# Designing a minibinder against bacterial alanine dehydrogenase

This site asks a binder to satisfy two kinds of chemistry at once. The backbone of a β-strand needs hydrogen-bond partners, while the hydrophobic side chains beside it, bordered by charged ones, offer a surface to cover. The target is bacterial alanine dehydrogenase, possibly just one domain of it, and the binder is an 87-residue miniprotein. Every structure and binding outcome here is a computed prediction, and none has been measured.

Target sequence: MKIGVPKEIKDKENRVALTPAGARALVEAGHEVLVQGGAGLGSGFLDTEYLAAGARSVGVEEAWDAELVLKVKNPSNRNMAI

Starting binder: ENRLSRIRISFDEPLSDEIRVRLVDYVDRLFKKLRTTNVSASTAKKYFKKLPRAIFGGENLSFLDDLDDDFDFDDDFDDFDVEVEFQ

Backbone model:
Amino acid sequence: MKIGVPKEIKDKENRVALTPAGARALVEAGHEVLVQGGAGLGSGFLDTEYLAAGARSVGVEEAWDAELVLKVKNPSNRNMAI
Amino acid sequence: ENRLSRIRISFDEPLSDEIRVRLVDYVDRLFKKLRTTNVSASTAKKYFKKLPRAIFGGENLSFLDDLDDDFDFDDDFDDFDVEVEFQ
Repeated sequence: MKIGVPKEIKDKENRVALTPAGARALVEAGHEVLVQGGAGLGSGFLDTEYLAAGARSVGVEEAWDAELVLKVKNPSNRNMAI
Repeated sequence: ENRLSRIRISFDEPLSDEIRVRLVDYVDRLFKKLRTTNVSASTAKKYFKKLPRAIFGGENLSFLDDLDDDFDFDDDFDDFDVEVEFQ
């Protein structure tokens, strides 16, 4: 299955839906993994780590054009306390 | 053509690598079946939202072999959002 991992763009969202270790597991299971460039940086994962896992580094359009898109569920924007 | 074209899945909590691989395998199987079946977006979403219960509950996935329109679940996982697109 073609799997896309877009960069989370919501303010203060530093998480990524898939880690390099997770990407390796999906690639080894026979899936095509497309990670938007920079998607893991907020969590400290470099694009080169995803490439080493067997994923592709892609643009935003190609990441969203996948059959399956993995995302983080964002909290409500309503007045959150610090 | 009006076929299931994309699935978007959002998680509150990260899954383990093993559980995620199992989930994605089931998503792939269900996606392929639903593309050849005349189902609504609402019905397709209901099928995908059952997958975590099957994985965590140890339930048999035999419903993937015989899908029908009367497939109804009362329980959804709140940690797991699904959106579907038809093309």

Each mutant is built on the best design so far, called the current lead, and compared with it. All mutations are in the binder.

## 1. I7V/R8I/D28E

In the binder's first strand, I7 pairs with the backbone of target E67 and V69 and touches L68, while R8 lies against target W64 and V69. D28, in the first helix, touches target M1 and H31.

I7V/R8I/D28E yields a binder predicted to grip the target more firmly than the starting design, and it becomes the current lead. V7 keeps the pairing, I8 adds target K71, and E28 gives up target H31 but hydrogen-bonds to the M1 backbone. A strand-friendly hydrophobe at 8 and a longer reach at 28 may both help, though their effects cannot be separated.

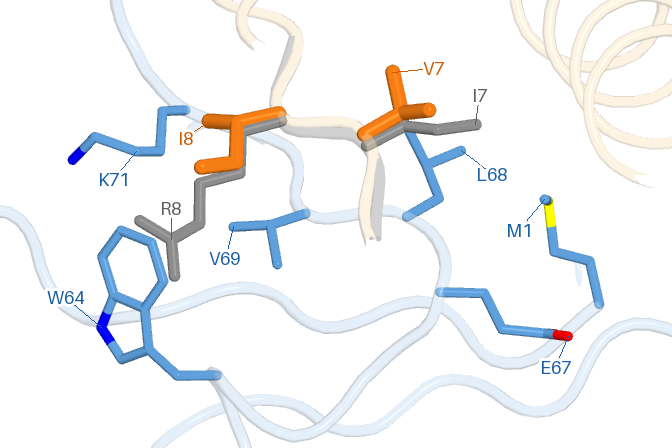
I7V and R8I, with old side chains in gray, new ones in orange, and target residues including W64, L68, V69 and K71 in blue. Dashes in these pictures mark polar contacts in a single prediction; only those that persist from model to model count as bonds in the text.

## 2. S10N/V24M/F31D

Strand residue S10 touches target K71 and K73. On the first helix, V24 sits against target L26, H31 and L68, and F31 against target M1 and E67.

By the model's reckoning, this mutant is a far weaker binder than the current lead. It cannot be placed reliably on the target, so its contacts are unknown. Replacing an aromatic ring with an acid beside target E67 is one plausible cause.

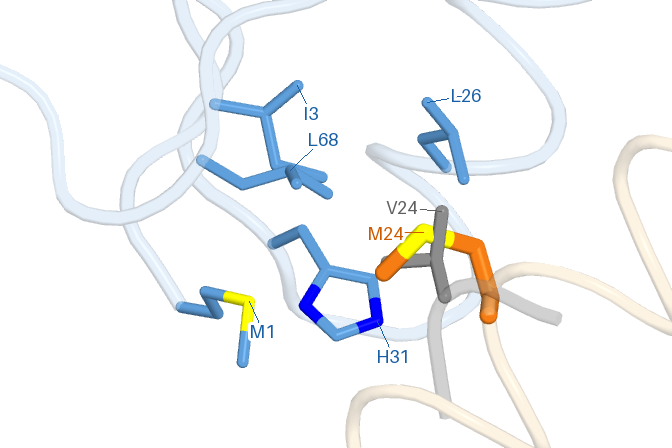
V24M with target L26, H31 and L68.

## 3. F11R/V24Y/V27T

F11 pairs with the backbone of target K71 and K73 and touches L70. V24 meets target L26, H31 and L68, and its helix neighbor V27 meets target M1 and L68.

With these mutations in place, predicted binding falls. R11 keeps the pairing but loses target L70, Y24 trades target H31 for L70, and T27 loses target M1. Adding polar groups to this largely hydrophobic face probably costs more than the new contacts return.

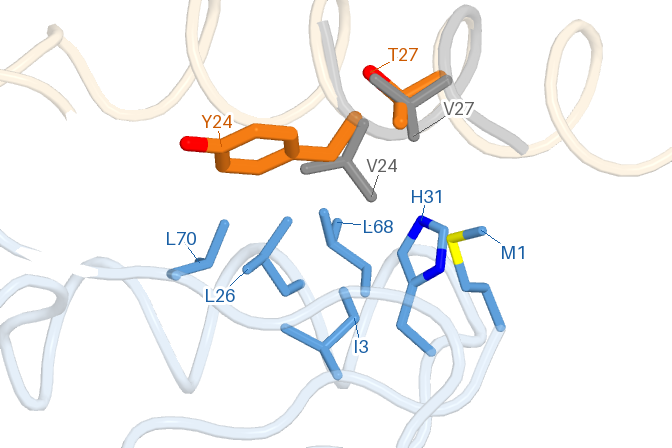
V24Y and V27T with target M1, L26, H31, L68 and L70.

## 4. R6M/F11I/R20V

Strand residue R6 hydrogen-bonds to the backbone of target W64 and A66 and touches V69. F11 rests on target L70, and helix residue R20 on target L18.

In short, binding is likely about the same, and the current lead stays. M6 retains only target V69, I11 swaps target L70 for A17, and V20 adds target L26. New hydrophobic contacts may offset the lost hydrogen bonds.

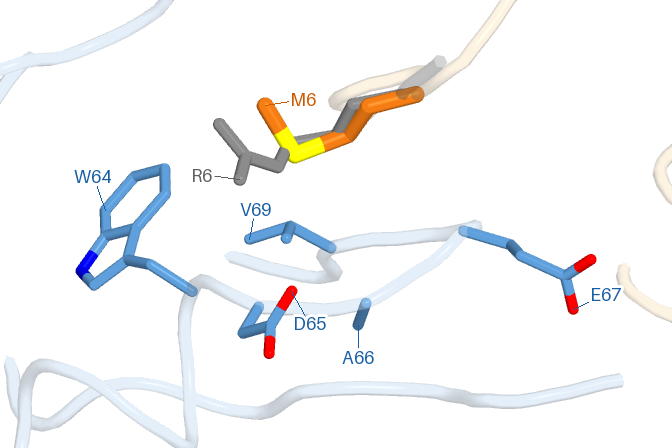
R6M with target W64, A66 and V69.

## 5. F11M/T36K/K50Y

F11 lies against target L70 and pairs with K71 and K73. T36 in the first helix and K50 in the second have no lasting contact with the target.

The predicted effect on binding is favorable, and this mutant becomes the current lead. M11 keeps the pairing without touching target L70, K36 and Y50 make no lasting contact, and binder D12 gains a salt bridge to target R15. Flexible methionine might let the adjoining loop settle, but the other two mutations could instead act through the binder's fold.

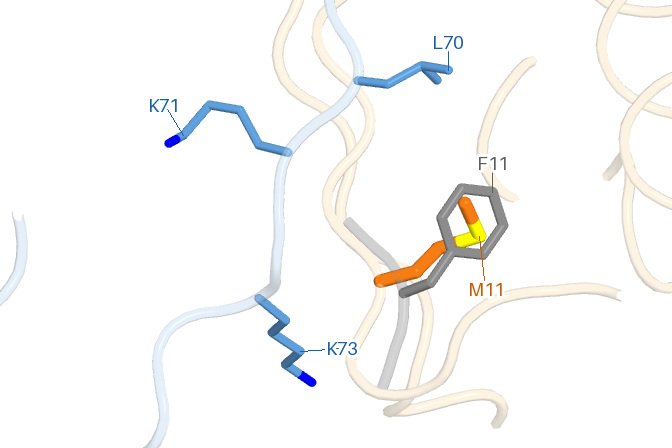
F11M with target L70, K71 and K73.

## 6. S42E/I55V/D79G

S42 and I55, in the second helix, have no steady hold on the target. Loop residue D79 forms a salt bridge with target R78.

As a result of these mutations, predicted affinity is neither appreciably gained nor lost, and the current lead is kept. E42 and V55 remain off the interface, and G79 only grazes target K73. Both the bridge to target R78 and the one from binder D12 to target R15 disappear, suggesting that neither is essential.

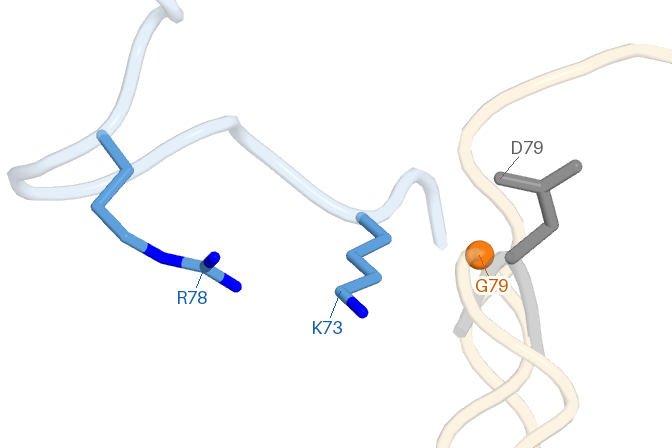
D79G with target K73 and R78.

## 7. R20W/E28V/D79Q

R20 touches target L18, E28 hydrogen-bonds to the backbone of target M1, and D79 bridges to target R78.

R20W/E28V/D79Q yields a binder expected to hold the target less firmly than the current lead. W20 spreads across target L18, L26 and L70, but V28 cannot make the hydrogen bond and Q79 loses the bridge. Since mutant 6 tolerates losing that bridge, the missing bond at 28 or the bulk at 20 is the likelier cause.

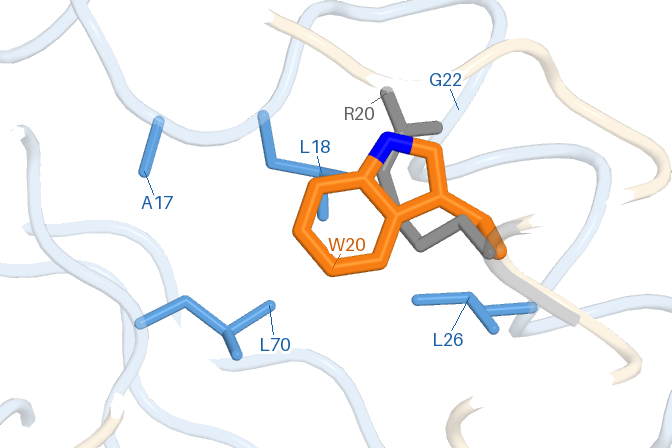
R20W with target L18, L26 and L70.

## 8. R6E/I8L/F31Q

R6 bonds to the backbone of target W64 and A66, I8 covers target W64, V69 and K71, and F31 lies against target M1 and E67.

The model rates this mutant a much weaker binder than the current lead, and finds no dependable binding arrangement. E6 would bring negative charge near target D65 and E67, leucine favors strands less than isoleucine does, and Q31 removes the ring. Any of these could contribute.

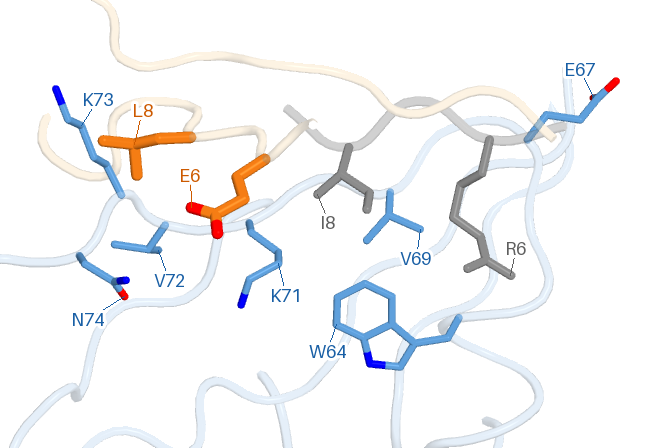
R6E and I8L, laid onto the earlier design's pose, with target W64, E67, V69 and K71.

## 9. R6L/E28Y/F31L

R6 hydrogen-bonds to the backbone of target W64 and A66, and E28 to that of target M1. F31 touches target M1 and E67.

With these three in place, modelled binding falls steeply. L6 keeps only target V69, Y28 touches target M1 without the bond, and L31 just brushes target E67. Binder V27 also loses target M1, so the helix's hold on the target's N-terminal residue appears to weaken along with the strand's bonds.

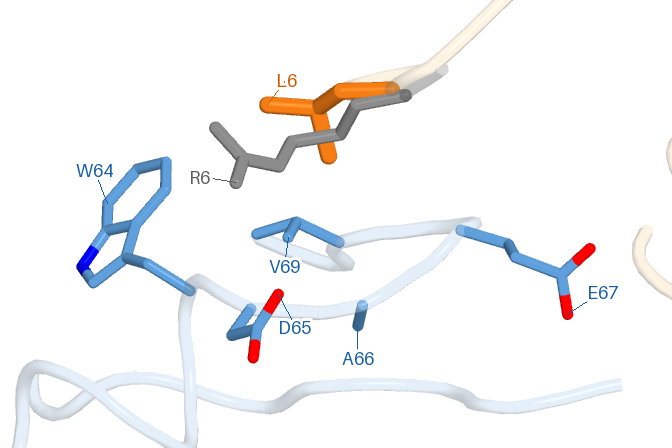
R6L with target W64, A66 and V69.

## 10. V24A/E28D/D78I

V24 contacts target L26, H31 and L68, E28 bonds to target M1, and loop residue D78 makes a backbone hydrogen bond to target K73.

The short version is that binding is likely worse. A24 reaches only target H31, D28 loses the bond, and I78 makes no stable contact. Shortening the two helix side chains probably leaves the leucines less covered and the M1 backbone out of reach.

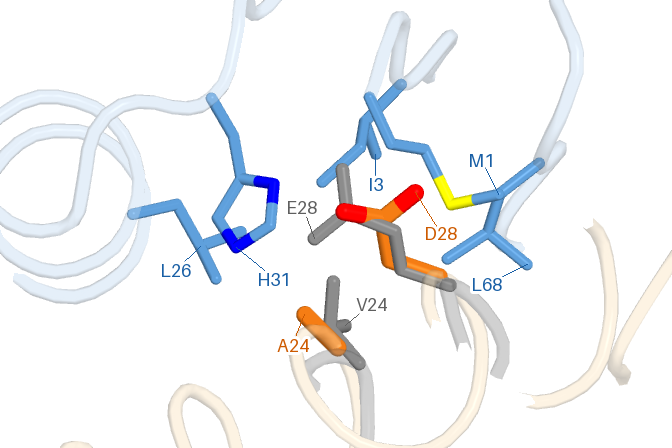
V24A and E28D with target M1, L26, H31 and L68.

## 11. I8Y/V21G/V24A

I8 lies on target W64, V69 and K71. In the helix, V21 touches target A25, and V24 touches target L26, H31 and L68.

The computed effect on binding is strongly unfavorable. Y8 loses target K71, G21 hardly reaches target L26, and A24 keeps only target H31. Trimming both valines probably hollows out the hydrophobic face, and glycine may also destabilize the helix.

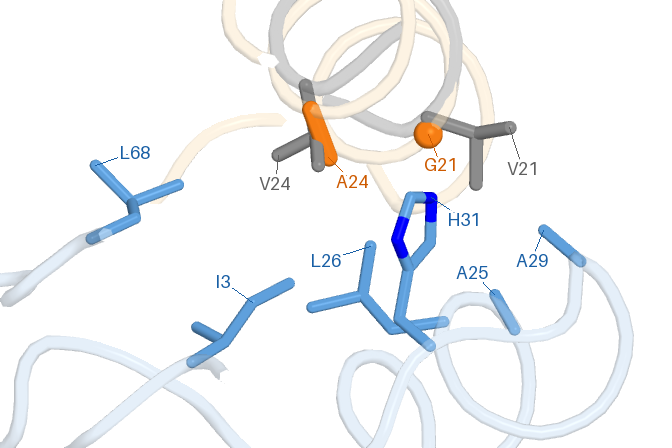
V21G and V24A with target A25, L26, H31 and L68.

## 12. S5D/R6K/F31V

Strand residue S5 skims target A66 and E67. R6 bonds to the backbone of target W64 and A66, and F31 covers target M1 and E67.

As a result of these mutations, predicted affinity is lost. D5 sits near acidic target E67, K6 keeps only the bond to target W64, and V31 touches only target M1. Charge repulsion and the smaller side chain at 31 may outweigh a new salt bridge from binder R35 to target E67.

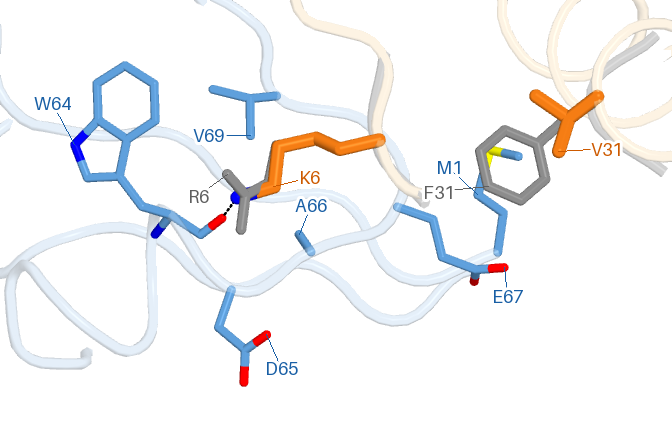
R6K and F31V with target M1, W64, A66 and E67.

## 13. M11Y/D12E/D79Y

M11 pairs with target K71 and K73. Loop residue D12 forms salt bridges with target R15 and R78, and D79 also bridges to target R78.

M11Y/D12E/D79Y yields a binder with a looser predicted grip than the current lead. Y11 adds target A17 and L70, including a hydrogen bond to the A17 backbone. However, E12 merely touches target K73 and P75, and Y79 barely meets the target. Losing all these bridges together may cost more than the partial loss in mutant 6.

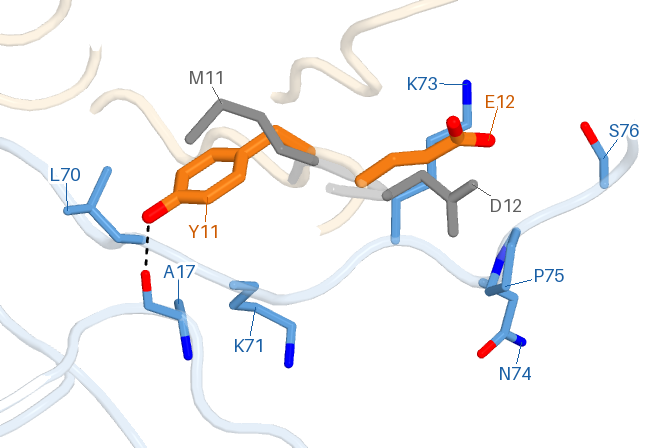
M11Y and D12E with target A17, L70, K73 and P75.

## 14. V7M/M11E/R20I

V7 pairs with target E67 and V69 and touches L68. M11 pairs with target K71 and K73, and R20 touches target L18.

By the model's estimate, this mutant binds far more weakly than the current lead. The pairing survives, I20 moves to target L26, and binder F31 loses target E67. Salt bridges from binder D12 to target R15 and binder D81 to target K73 also go. An acid near hydrophobic target L70 may be costly, as may the loss of a β-branched residue at 7.

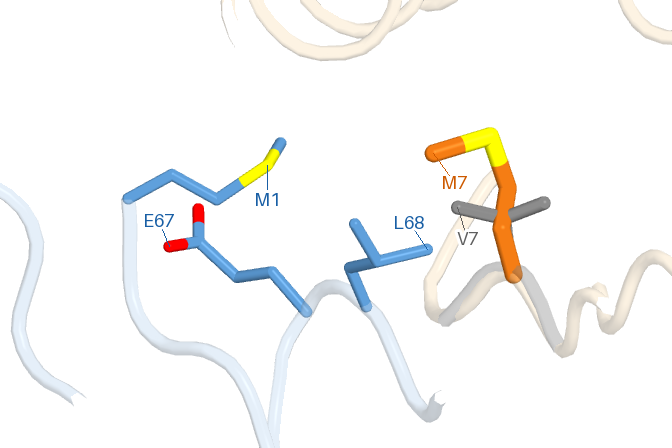
V7M with target M1, E67 and L68.

## 15. S10L/M11S/V24A

S10 and M11 run alongside target K71 and K73, while V24 meets target L26, H31 and L68.

With these mutations in place, expected binding drops. L10 and S11 keep the same partners, but A24 again loses both target leucines. That repeated loss points to position 24, although no mutant tests it alone.

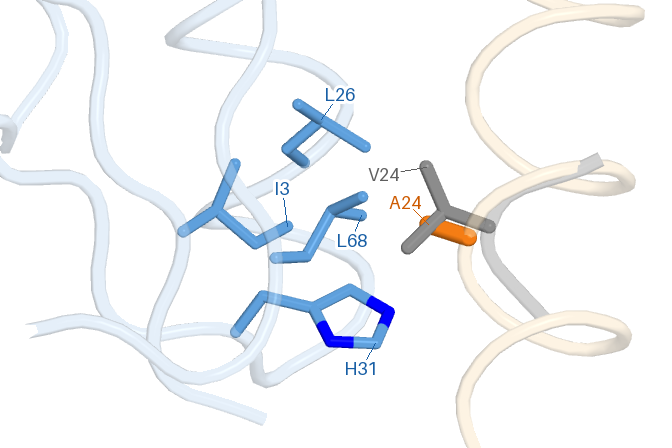
V24A with target L26, H31 and L68.

## 16. R6W/D17E/R20Q

R6 bonds to the backbone of target W64 and A66 and touches W64 and V69. On the helix, D17 grazes target A21, G22 and A25, and R20 touches target L18.

In brief, binding is likely much worse. E17 settles on target A21 and Q20 adds target L26, but W6 exchanges all of arginine's contacts for target E67. Unlike methionine in mutant 4, the rigid ring does not keep target V69, which may explain part of the drop.

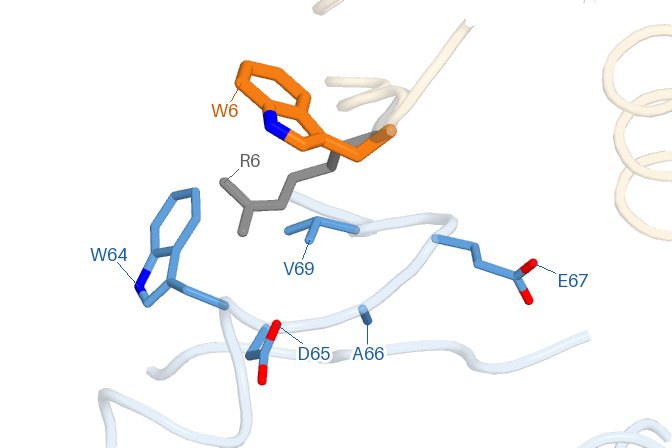
R6W with target W64, A66, E67 and V69.

## 17. S10A/M11L/E28M

S10 touches target K71 and K73, M11 pairs with their backbone, and E28 hydrogen-bonds to target M1.

The modelled effect on binding is unfavorable. A10 loses target K71, L11 keeps the pairing, and M28 touches target M1 and H31 without the bond. As with the other replacements of E28, van der Waals contact seems a poor substitute for that hydrogen bond.

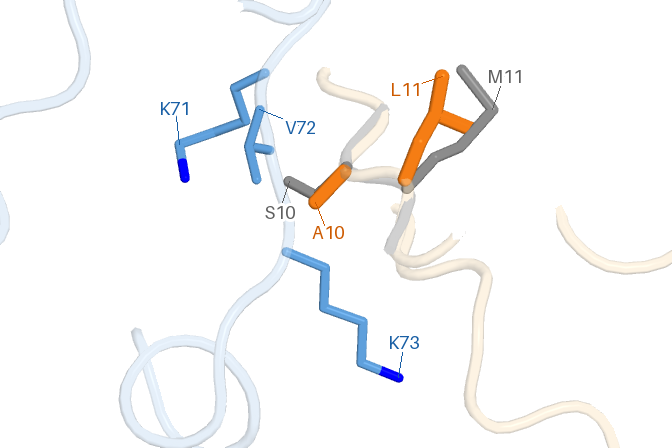
S10A and M11L with target K71, V72 and K73.

## 18. S5K/R6V/D78W

S5 lightly touches target A66 and E67, R6 bonds to the backbone of target W64 and A66, and D78 makes a backbone hydrogen bond to target K73.

As a result of these mutations, much predicted affinity is lost. K5 gains no partner, V6 only skims the target, and W78 has no lasting contact. The binder seems to loosen at both ends of the paired target segment.

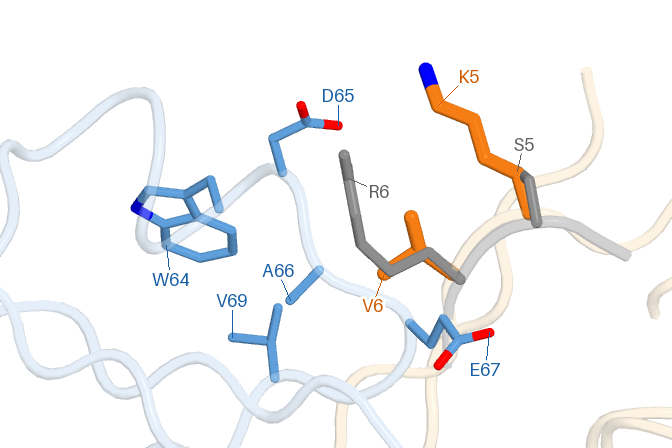
S5K and R6V with target W64, A66, E67 and V69.

## The overall best design

Mutant 5 is the best, carrying I7V/R8I/F11M/D28E/T36K/K50Y. It is predicted to bind far better than the starting design, with a confidently modelled interface.

Final binder: ENRLSRVIISMDEPLSDEIRVRLVDYVERLFKKLRKTNVSASTAKKYFKYLPRAIFGGENLSFLDDLDDDFDFDDDFDDFDVEVEFQ

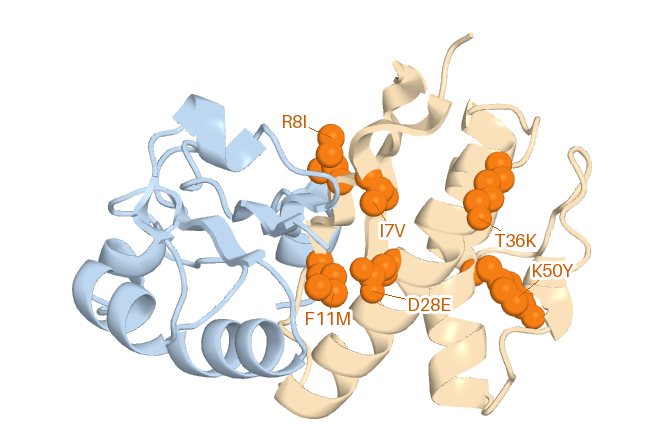
The whole final complex, with the target in pale blue, the binder in pale orange, and side chains that differ from the start as orange spheres.

## What this target wants

Because mutations come in threes, preferences at single positions are inferences. The predictions favor a binder strand whose positions 7, 9 and 11 pair with the backbone of target E67, V69, K71 and K73. β-branched hydrophobes suit positions 7 to 9, where they cover target L68, W64 and V69. Methionine at 11 features in the best design and isoleucine appears tolerable, while both charged replacements accompany losses. Position 6 favors a long, flexible side chain, with arginine able to bond to the backbone of target W64 and A66.

On the helix, the predictions favor valines at 21, 24 and 27 against target A25, L26 and L68, with glutamate at 28 and phenylalanine at 31 holding target M1. Every mutant that replaces V24, E28 or F31 is predicted to bind worse. Binder D12, D78 and D81 complement the basic patch of target R15, K73 and R78, though individual salt bridges there appear dispensable.

The predictions argue against shrinking the helix's hydrophobic face, placing acids near target D65 and E67, and adding bulk simply to gain contacts.